Engineer: The target is the ribosomal silencing factor RsfS from Bacillota: MDKLKTIVKVLDEKLAEDIVVIDMSIDSPICDYFVIASASNERLLLALKDHIEDACNKERYYVKNIEGRKNCKWILMDYGDIVVHLFDPEERKNYGIEKLWSDKPFVQVEDIL

The starting binder is a nanobody of 120 residues: ELQLVESGGGLVQAGGSLTVSCAASGRDVRPLLLGWSRQAPGKERELVAGIILGIFINYADTVKGRFTISRDNAKNTLYLQMNSLKPEDTAMYYCAAHAVVDEDTTDLYWGQGTQVTVSG

The two are predicted to dock like this:
């Protein structure tokens, strides 16, 4: 299973909120996708991070770096060609990352699953 | 404690240019995002330029091609070069840092803002 589907399937199955996939490949030779999702509290954010890591490890997709493991409102998981952003909903609104990159193609989640 | 101080705001004519700066002082941190937000009177704050992981740079559509974000690591300073300014760019400009501080904790830091006013 490809890496993008592995990550997005976990987010969908674990009921992450507002899953957005942005095609970054036009602007970056090393990153193909930002994957953005939310969960309502910090414990749920950490659980999503753990589930993604577990599913990816089973497929032998190893994370290069994870930031924001404690007191987290934004967790970043760097898988090289995919960067996963897990946000508290309020913090997601404050950063506006998907608005800032809104000129990039969005990939429909149903086309990935 | 990390402190962010903006400077360089002022009054400028439409079509002109201005650079705002954000000096970071206090503890060293590992930034996940460095960015500039702005808030015009009666409007919500909006992120207009950002750097994620030090390498992913993008801009809001309203400023793309006119604004350039950059960082001087030696001076621990973030810049926003604003060209071809329009009256619609009038706002208080805030720098933002979302950074890893200790024991893998992340916090969001804002400066106090610097006013940019574009006339004409």
């Amino acid at each position: 299973m490809d890496k993008l589907k592995t990550i997005v399937k976990v987010l969908d199955e674990k009921l992450a909120e507002d899953i957005v996939v942005i095609d970054m490949s036009i602007d970056s030779p090393i990153c193909d996708y930002f994957v953005i999702a939310s969960a309502s509290n910090e414990r749920l954010l950490l659980a999503l991070k753990d589930h993604i890591e577990d599913a990816c490890n089973k497929e032998r997709y190893y994370v290069k770096n994870i930031e924001g493991r404690k007191n987290c409102k934004w967790i970043l998981m760097d898988y090289g060609d995919i960067v996963v952003h897990l946000f508290d909903p309020e913090e997601r609104k404050n950063y506006g990352i998907e608005k800032l990159w809104s000129d990039k193609p969005f990939v429909q989640v149903e086309d990935i699953l | 404690e990390l402190q962010l101080v903006e400077s360089g705001g002022g009054l400028v004519q439409a079509g002109g240019s201005l650079t705002v700066s954000c000096a970071a002082s206090g503890r060293d941190v590992r930034p996940l995002l460095l960015g500039w937000s702005r808030q015009a009177p009666g409007k919500e704050r909006e992120l207009v330029a950002g750097i994620i992981l030090g390498i992913f740079i993008n801009y809001a559509d309203t400023v793309k091609g006119r604004f350039t974000i950059s960082r001087d690591n030696a001076k621990n300073t973030l810049y926003l070069q604003m060209n071809s300014l329009k009256p619609e760019d009038t706002a208080m400009y805030y720098c933002a840092a979302h950074a890893v501080v200790d024991e893998d904790t992340t916090d969001l830091y804002w400066g106090q803002g610097t006013q940019v006013t574009v006339s004409g």

How does it sit on the target?

Analyst: Every structure and outcome here is computed, and none is measured. Numbering is sequential along each chain, without an antibody scheme.

All three binding loops take part. In CDR1, Leu33 rests against target Trp74 and Tyr95, and Arg30 forms a salt bridge with target Glu67. In CDR2, Ile52, Leu53 and Phe56 cover a largely hydrophobic surface that includes target Phe34, Val83 and Trp101. CDR3 reaches target Tyr95 and the target loop from Gly68 to Asn71.

Engineer: How does p.Leu32Met, in CDR1, alter the interaction?

Analyst: The predicted interaction is diminished. Leu32 lies against target Glu67, whereas the mutant cannot be placed reliably on the target. The longer, more flexible methionine may support the loop less well. Leucine stays.

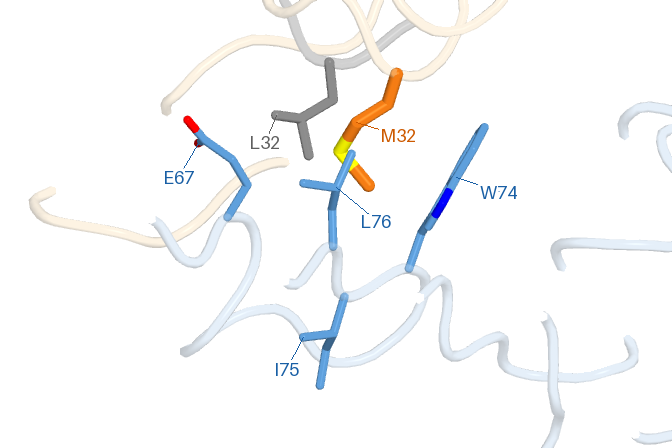
The p.Leu32Met site, with the old side chain gray, the new one orange, and target Glu67, Trp74, Ile75 and Leu76 blue. The close-ups each come from a single predicted structure, whose polar contacts are dashed; the text follows the consensus of the predictions, so the two can differ.

Engineer: Would p.His98Val, in CDR3, strengthen the binder's grip?

Analyst: No, it weakens the modelled grip. His98 contacts target Trp74 and Tyr95, and with valine no dependable binding arrangement emerges. A flat ring probably suits those aromatic neighbours better than a short, branched side chain.

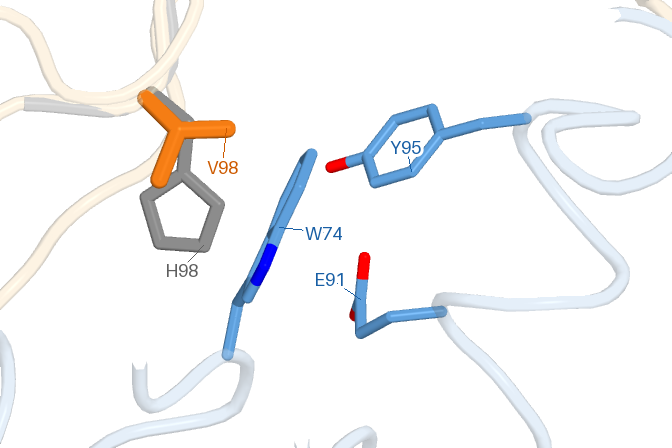
The p.His98Val site with target Trp74, Glu91 and Tyr95.

Engineer: Does p.Thr105Asp, also in CDR3, compromise binding relative to the best design so far?

Analyst: No, it is predicted to roughly match it. Threonine touches target Asn71, while aspartate leans on target Lys70. The opposite charges bring no evident advantage, so threonine stays.

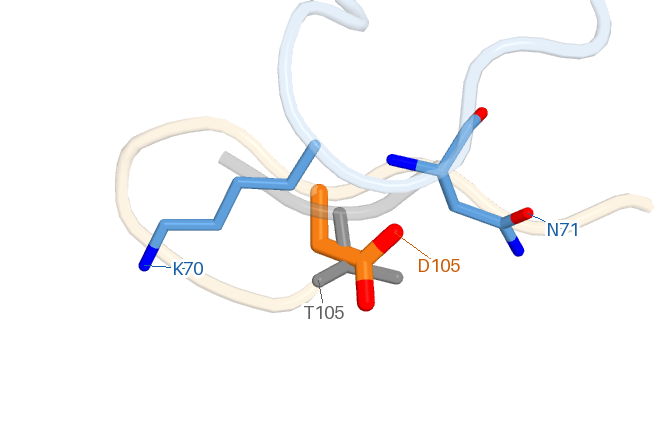
The p.Thr105Asp site with target Lys70 and Asn71.

Engineer: Is p.Leu33Trp, in CDR1, likely to make the binder stickier?

Analyst: No, it is predicted to be less sticky. Leucine fits against target Trp74 and Tyr95, but the mutant's position on the target is uncertain. Tryptophan's double ring may be too bulky here.

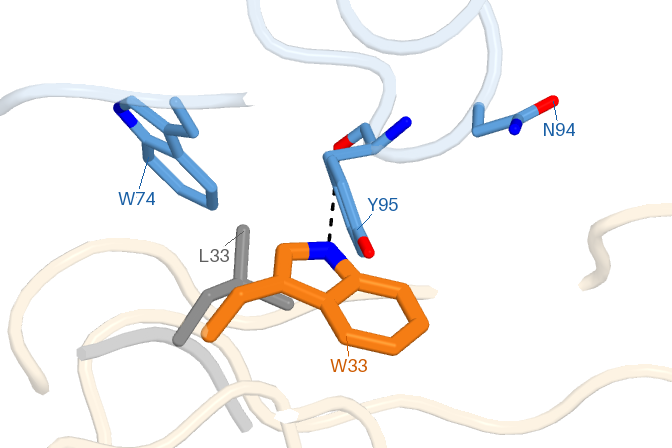
The p.Leu33Trp site with target Trp74, Asn94 and Tyr95.

Engineer: If p.Thr105Tyr were made in CDR3, would binding suffer?

Analyst: No, it is expected to hold steady. Tyrosine keeps threonine's contact with target Asn71 and adds target Lys70, while binder Thr106 gains a hydrogen bond to that asparagine. The extra contacts bring no clear benefit, and the starting design remains the best so far.

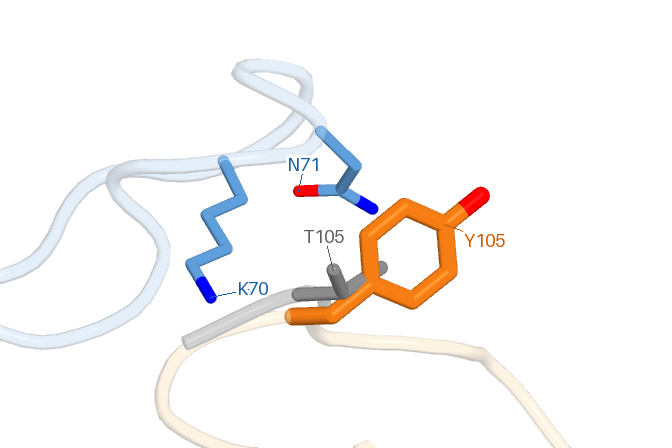
The p.Thr105Tyr site with target Lys70 and Asn71.

Engineer: What does p.Asn58Val, in CDR2, do to the interaction?

Analyst: It diminishes the computed interaction. Asn58 lies against target Trp101 and hydrogen-bonds to target Asp103 and the backbone of target Leu100. The mutant gives no trustworthy complex to compare, but valine's branching close to the backbone may crowd this spot.

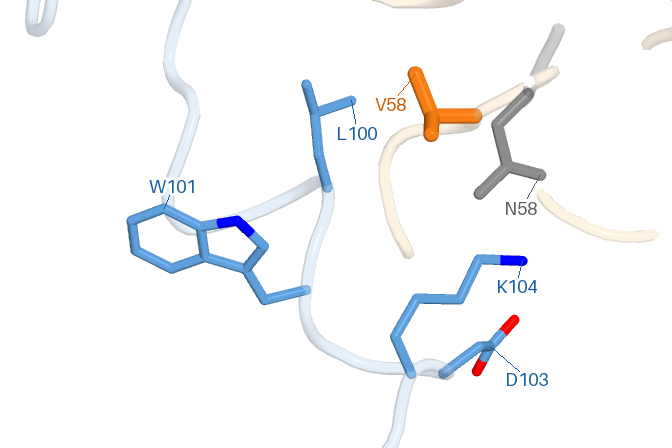
The p.Asn58Val site with target Leu100, Trp101, Asp103 and Lys104.

Engineer: Would p.Asn58Gly, at the same position, strengthen the grip?

Analyst: Yes, it greatly strengthens predicted binding. Glycine gives up asparagine's hydrogen bonds and only grazes target Leu100 and Trp101. However, the backbone of binder Ile57 now hydrogen-bonds to target Trp101, and binder Tyr59 bonds backbone to backbone with target Leu100. Framework Leu47 also trades target Tyr95 for Ile97.

Removing the side chain plausibly lets the binder's backbone approach the end of the target helix, which valine would not allow. This mutant becomes the best design so far.

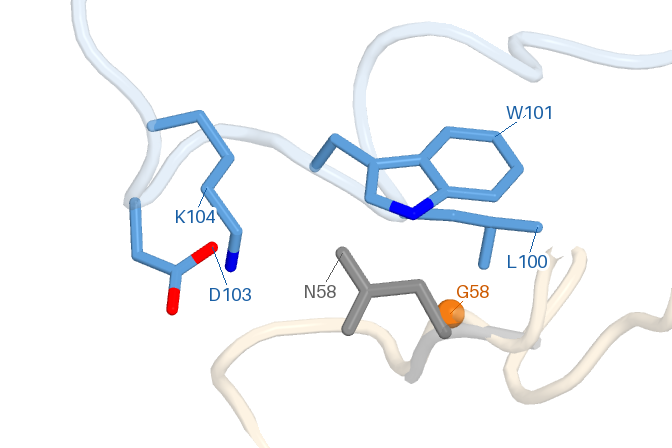
The p.Asn58Gly site with target Leu100, Trp101, Asp103 and Lys104.

Engineer: Does adding p.Ile52Leu, in CDR2, compromise that design?

Analyst: No, it is a predicted improvement. In that design, Ile52 contacts target Trp74, His85, Ile97 and Trp101. Leucine exchanges target Ile97 for Phe34 and keeps the rest, while binder Phe56 loses target Val83. Moving the branch outward may fit this aromatic surface better. The mutation is carried forward.

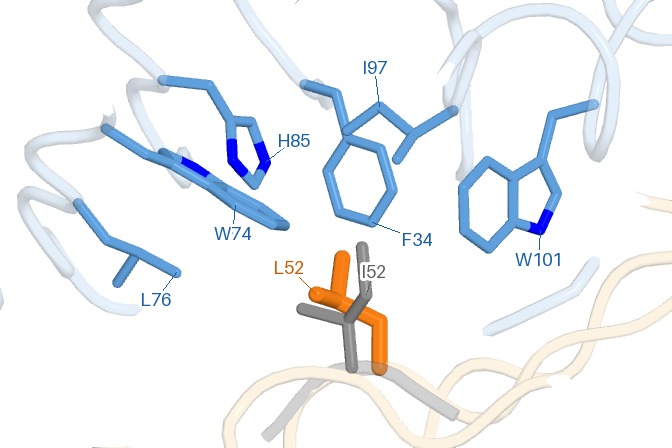
The p.Ile52Leu site with target Phe34, Trp74, His85, Ile97 and Trp101.

Engineer: Is p.Ile57Val, also in CDR2, likely to make the binder stickier?

Analyst: No, predicted binding is about unchanged. Both residues hydrogen-bond to target Trp101 through their backbone, so trimming the side chain probably matters little. Isoleucine stays.

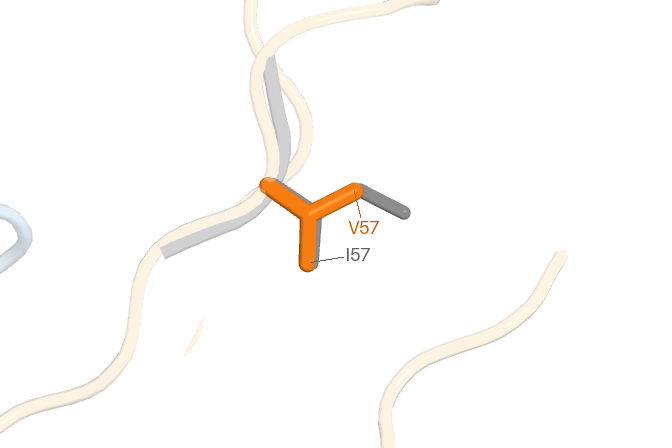
The p.Ile57Val site, with no target residue near enough to be drawn.

Engineer: If p.Leu33Trp were made in the current design, would binding suffer?

Analyst: Yes, modelled binding suffers here too. Tryptophan touches target Trp74 and Tyr95 as leucine does, but binder Leu47 loses target Ile97, and binder Lys64 no longer rests on target Asp103. The large ring may be accommodated at the expense of contacts elsewhere.

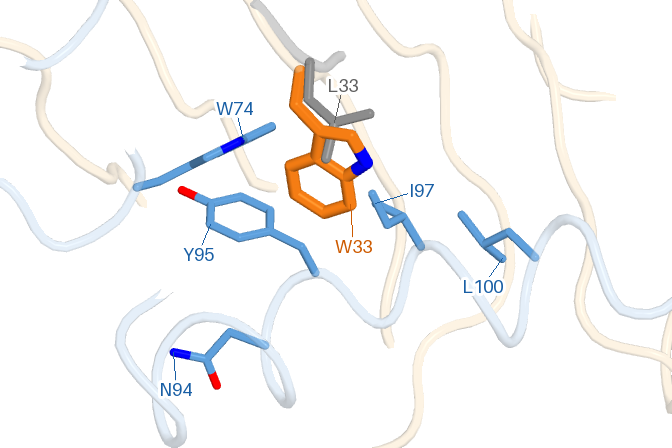
The p.Leu33Trp site with target Trp74, Asn94, Tyr95, Ile97 and Leu100.

Engineer: How does p.Leu108Ser, in CDR3, alter the interaction?

Analyst: The predicted interaction is enhanced. Leucine simply lies against target Tyr95, whereas serine keeps that contact and hydrogen-bonds to target Glu91 and Tyr95. A small hydroxyl side chain seems to suit these polar groups on the helix.

Elsewhere, binder Glu44 gains a salt bridge to target Lys93, and binder Thr106 and Trp110 meet target Gly68 and Tyr95, respectively. Binder His98 loses a hydrogen bond to target Tyr95, but binder Asp104 is no longer near the like charge of target Glu67. Serine is kept.

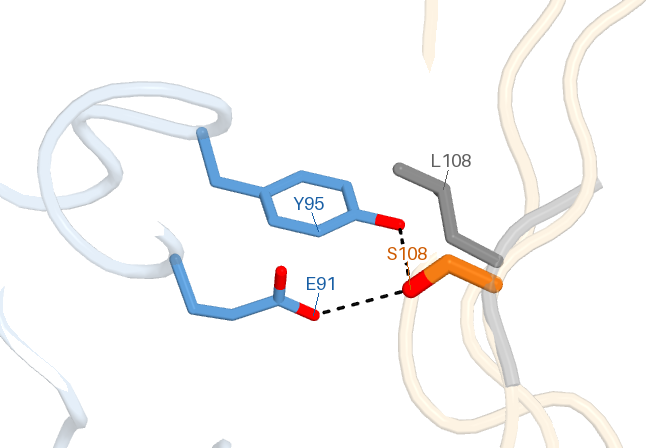
The p.Leu108Ser site with target Glu91 and Tyr95.

Engineer: Would p.Gly50Tyr, in CDR2, strengthen the grip?

Analyst: No, it severely weakens the computed grip. Gly50 just brushes target Leu100, and the mutant finds no convincing placement. There is probably no room for a ring where the two proteins approach here.

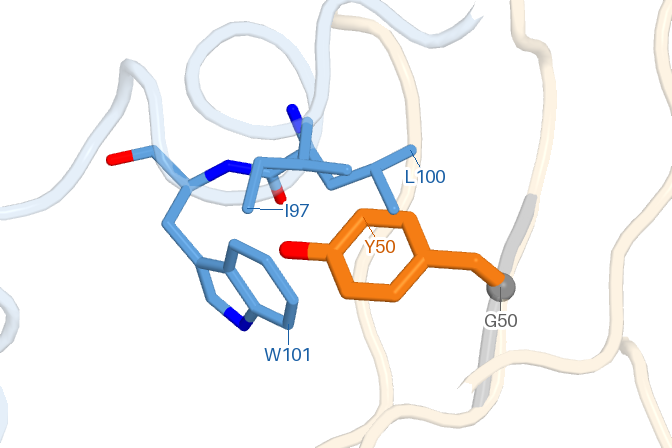
The p.Gly50Tyr mutant laid onto the earlier design's pose, with target Ile97, Leu100 and Trp101.

Engineer: Does p.Leu33Phe, in CDR1, compromise binding relative to the best design so far?

Analyst: No, it improves predicted binding. Phenylalanine retains leucine's contacts with target Trp74 and Tyr95 and extends to target Ile97 and Leu100. Binder Asp107 gains a hydrogen bond to target Asn71, although binder Glu44 loses its salt bridge and binder Leu52 loses target Trp74. A single ring appears to fill this hydrophobic space better than leucine, without tryptophan's bulk. The mutation is carried forward.

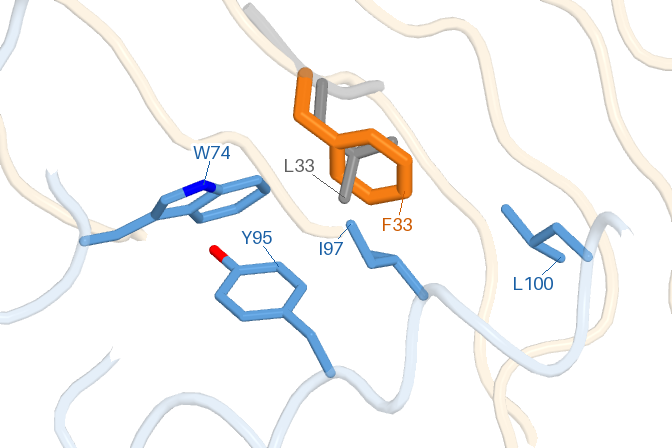
The p.Leu33Phe site with target Trp74, Tyr95, Ile97 and Leu100.

Engineer: Is p.Thr106Arg, in CDR3, likely to make the binder stickier?

Analyst: No, it is expected to be far less sticky. Like threonine, arginine contacts target Glu67 and Gly68 and makes a backbone hydrogen bond to target Asn71. It adds hydrogen bonds to the target backbone at Glu67 and Trp74. Binder Leu52 regains target Trp74, while binder Asp107 loses its bond to target Asn71. These contacts do not explain so large a drop, though confining a long, charged side chain could be costly.

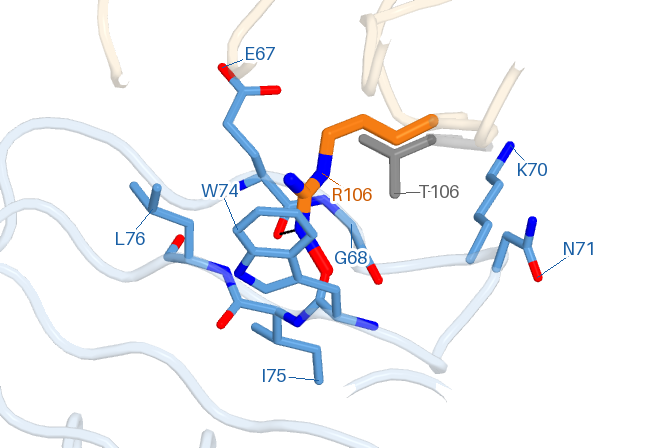
The p.Thr106Arg site with target Glu67, Gly68, Asn71 and Trp74.

Engineer: If p.Ile55Leu were made in CDR2, would binding suffer?

Analyst: No, it holds steady in the prediction. Isoleucine sits against Ile30 in a target loop, and leucine only skims it. That contact seems to contribute little, and isoleucine stays.

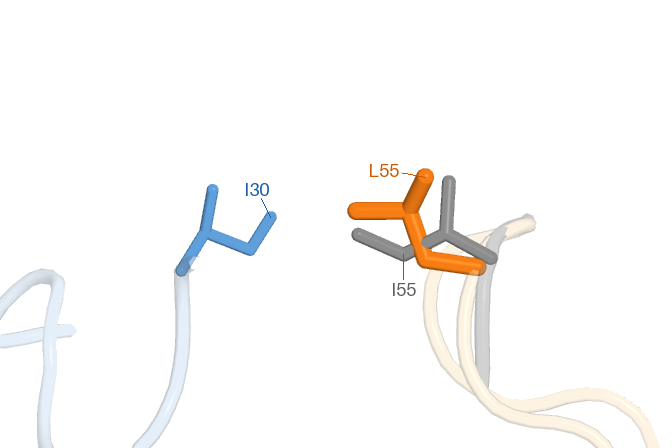
The p.Ile55Leu site with target Ile30.

Engineer: What does p.Thr106Ser, in CDR3, do to the interaction?

Analyst: It leaves the modelled interaction essentially unaltered. Threonine's contacts with target Glu67, Gly68 and Asn71 give way to glancing ones with target Gly68, Lys70, Asn71 and Trp74. Given the arginine result, staying small and neutral may matter more here than close packing. Threonine is retained.

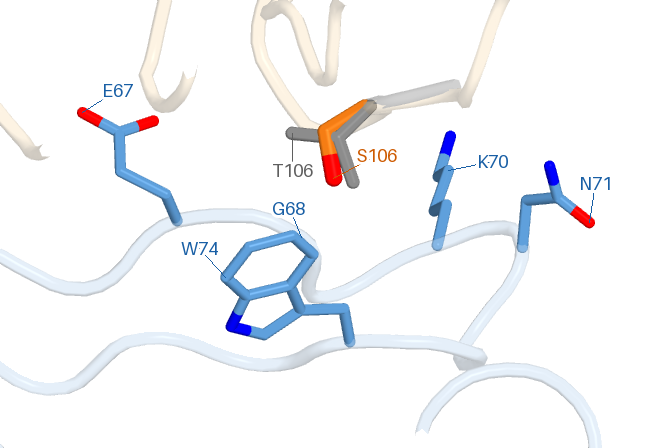
The p.Thr106Ser site with target Glu67, Gly68, Lys70, Asn71 and Trp74.

Engineer: Would p.Asp107Ser, next along CDR3, strengthen the grip?

Analyst: No, predicted binding stays roughly where it is. Aspartate hydrogen-bonds to target Asn71, whereas serine makes no lasting contact, and binder Thr106 also loses its bond to that asparagine. Those bonds appear dispensable, but with nothing gained, aspartate stays.

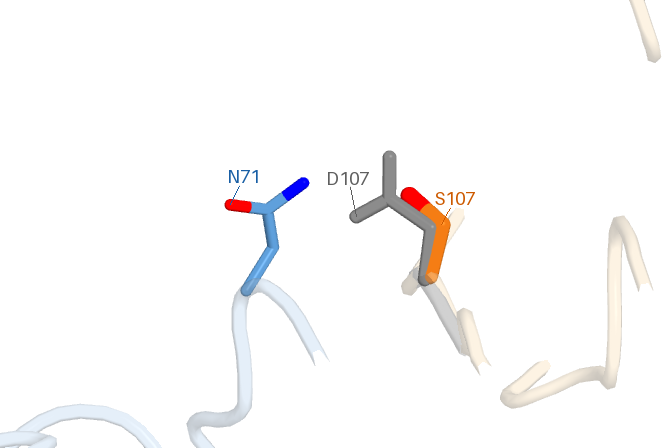
The p.Asp107Ser site with target Asn71.

Engineer: Does p.Phe33Asp, in CDR1, compromise binding?

Analyst: Yes, it badly compromises predicted binding. Aspartate still touches target Trp74 and Tyr95 but misses target Ile97 and Leu100. Binder Leu52 trades target Phe34 and His85 for Ile97, and binder Thr106 loses target Gly68. Binder Glu44 regains its salt bridge and binder Phe56 meets target Trp101, without making up the difference. The likely problem is a short, charged side chain in a hydrophobic space.

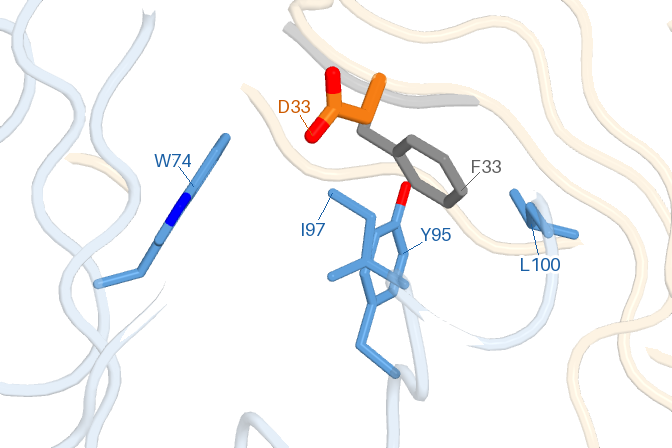
The p.Phe33Asp site with target Trp74, Tyr95, Ile97 and Leu100.

Engineer: Is p.Ala97Val, at the start of CDR3, likely to make the binder stickier?

Analyst: No, binding is expected to be about the same. Both residues make only marginal contact with target Tyr95, so the added bulk seems to offer little. Alanine stays.

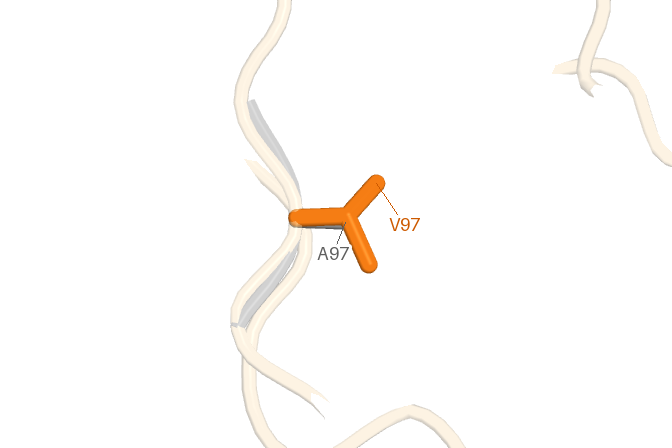
The p.Ala97Val site, with no target residue near enough to be drawn.

Engineer: Which design comes out best overall?

Analyst: The one carrying p.Leu33Phe, p.Ile52Leu, p.Asn58Gly and p.Leu108Ser: ELQLVESGGGLVQAGGSLTVSCAASGRDVRPLFLGWSRQAPGKERELVAGILLGIFIGYADTVKGRFTISRDNAKNTLYLQMNSLKPEDTAMYYCAAHAVVDEDTTDSYWGQGTQVTVSG

It is predicted to bind far better than the starting design, and its interface is modelled with confidence.

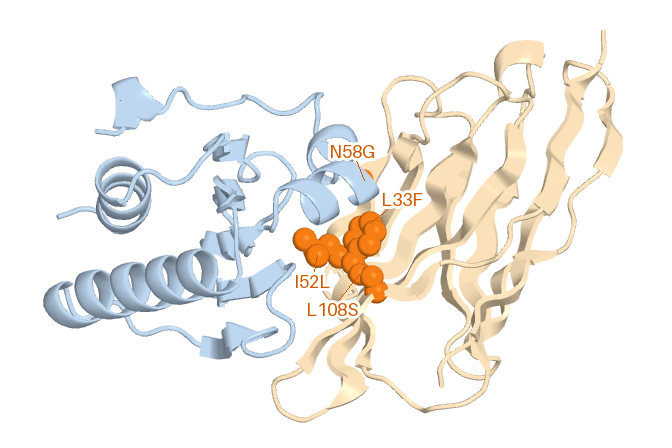
The whole final complex, with the target pale blue, the binder pale orange, and side chains that differ from the start as orange spheres.

Engineer: What does this target want from a binder?

Analyst: The predictions favor a closely fitted hydrophobic centre. Phenylalanine at binder position 33 spans target Trp74, Tyr95, Ile97 and Leu100, and leucine at 52 meets target Phe34, His85 and Trp101. Binder Leu32 and His98 are worth keeping, though each is compared with only one alternative.

Beside that centre, they favor small residues. Glycine at binder position 58 appears to let the neighbouring backbone bond with target Leu100, glycine at 50 leaves room near the same residue, and serine at 108 offers a hydroxyl to target Glu91 and Tyr95. Binder positions 55, 57, 97, 105 and 107 tolerate the alternatives considered without gaining from them, and 106 accepts threonine or serine.

They argue against tryptophan at binder position 33 and valine at 58, and most strongly against aspartate at 33, tyrosine at 50 and arginine at 106. Across this surface, they favor matching each side chain's size and polarity to its site over simply adding contacts.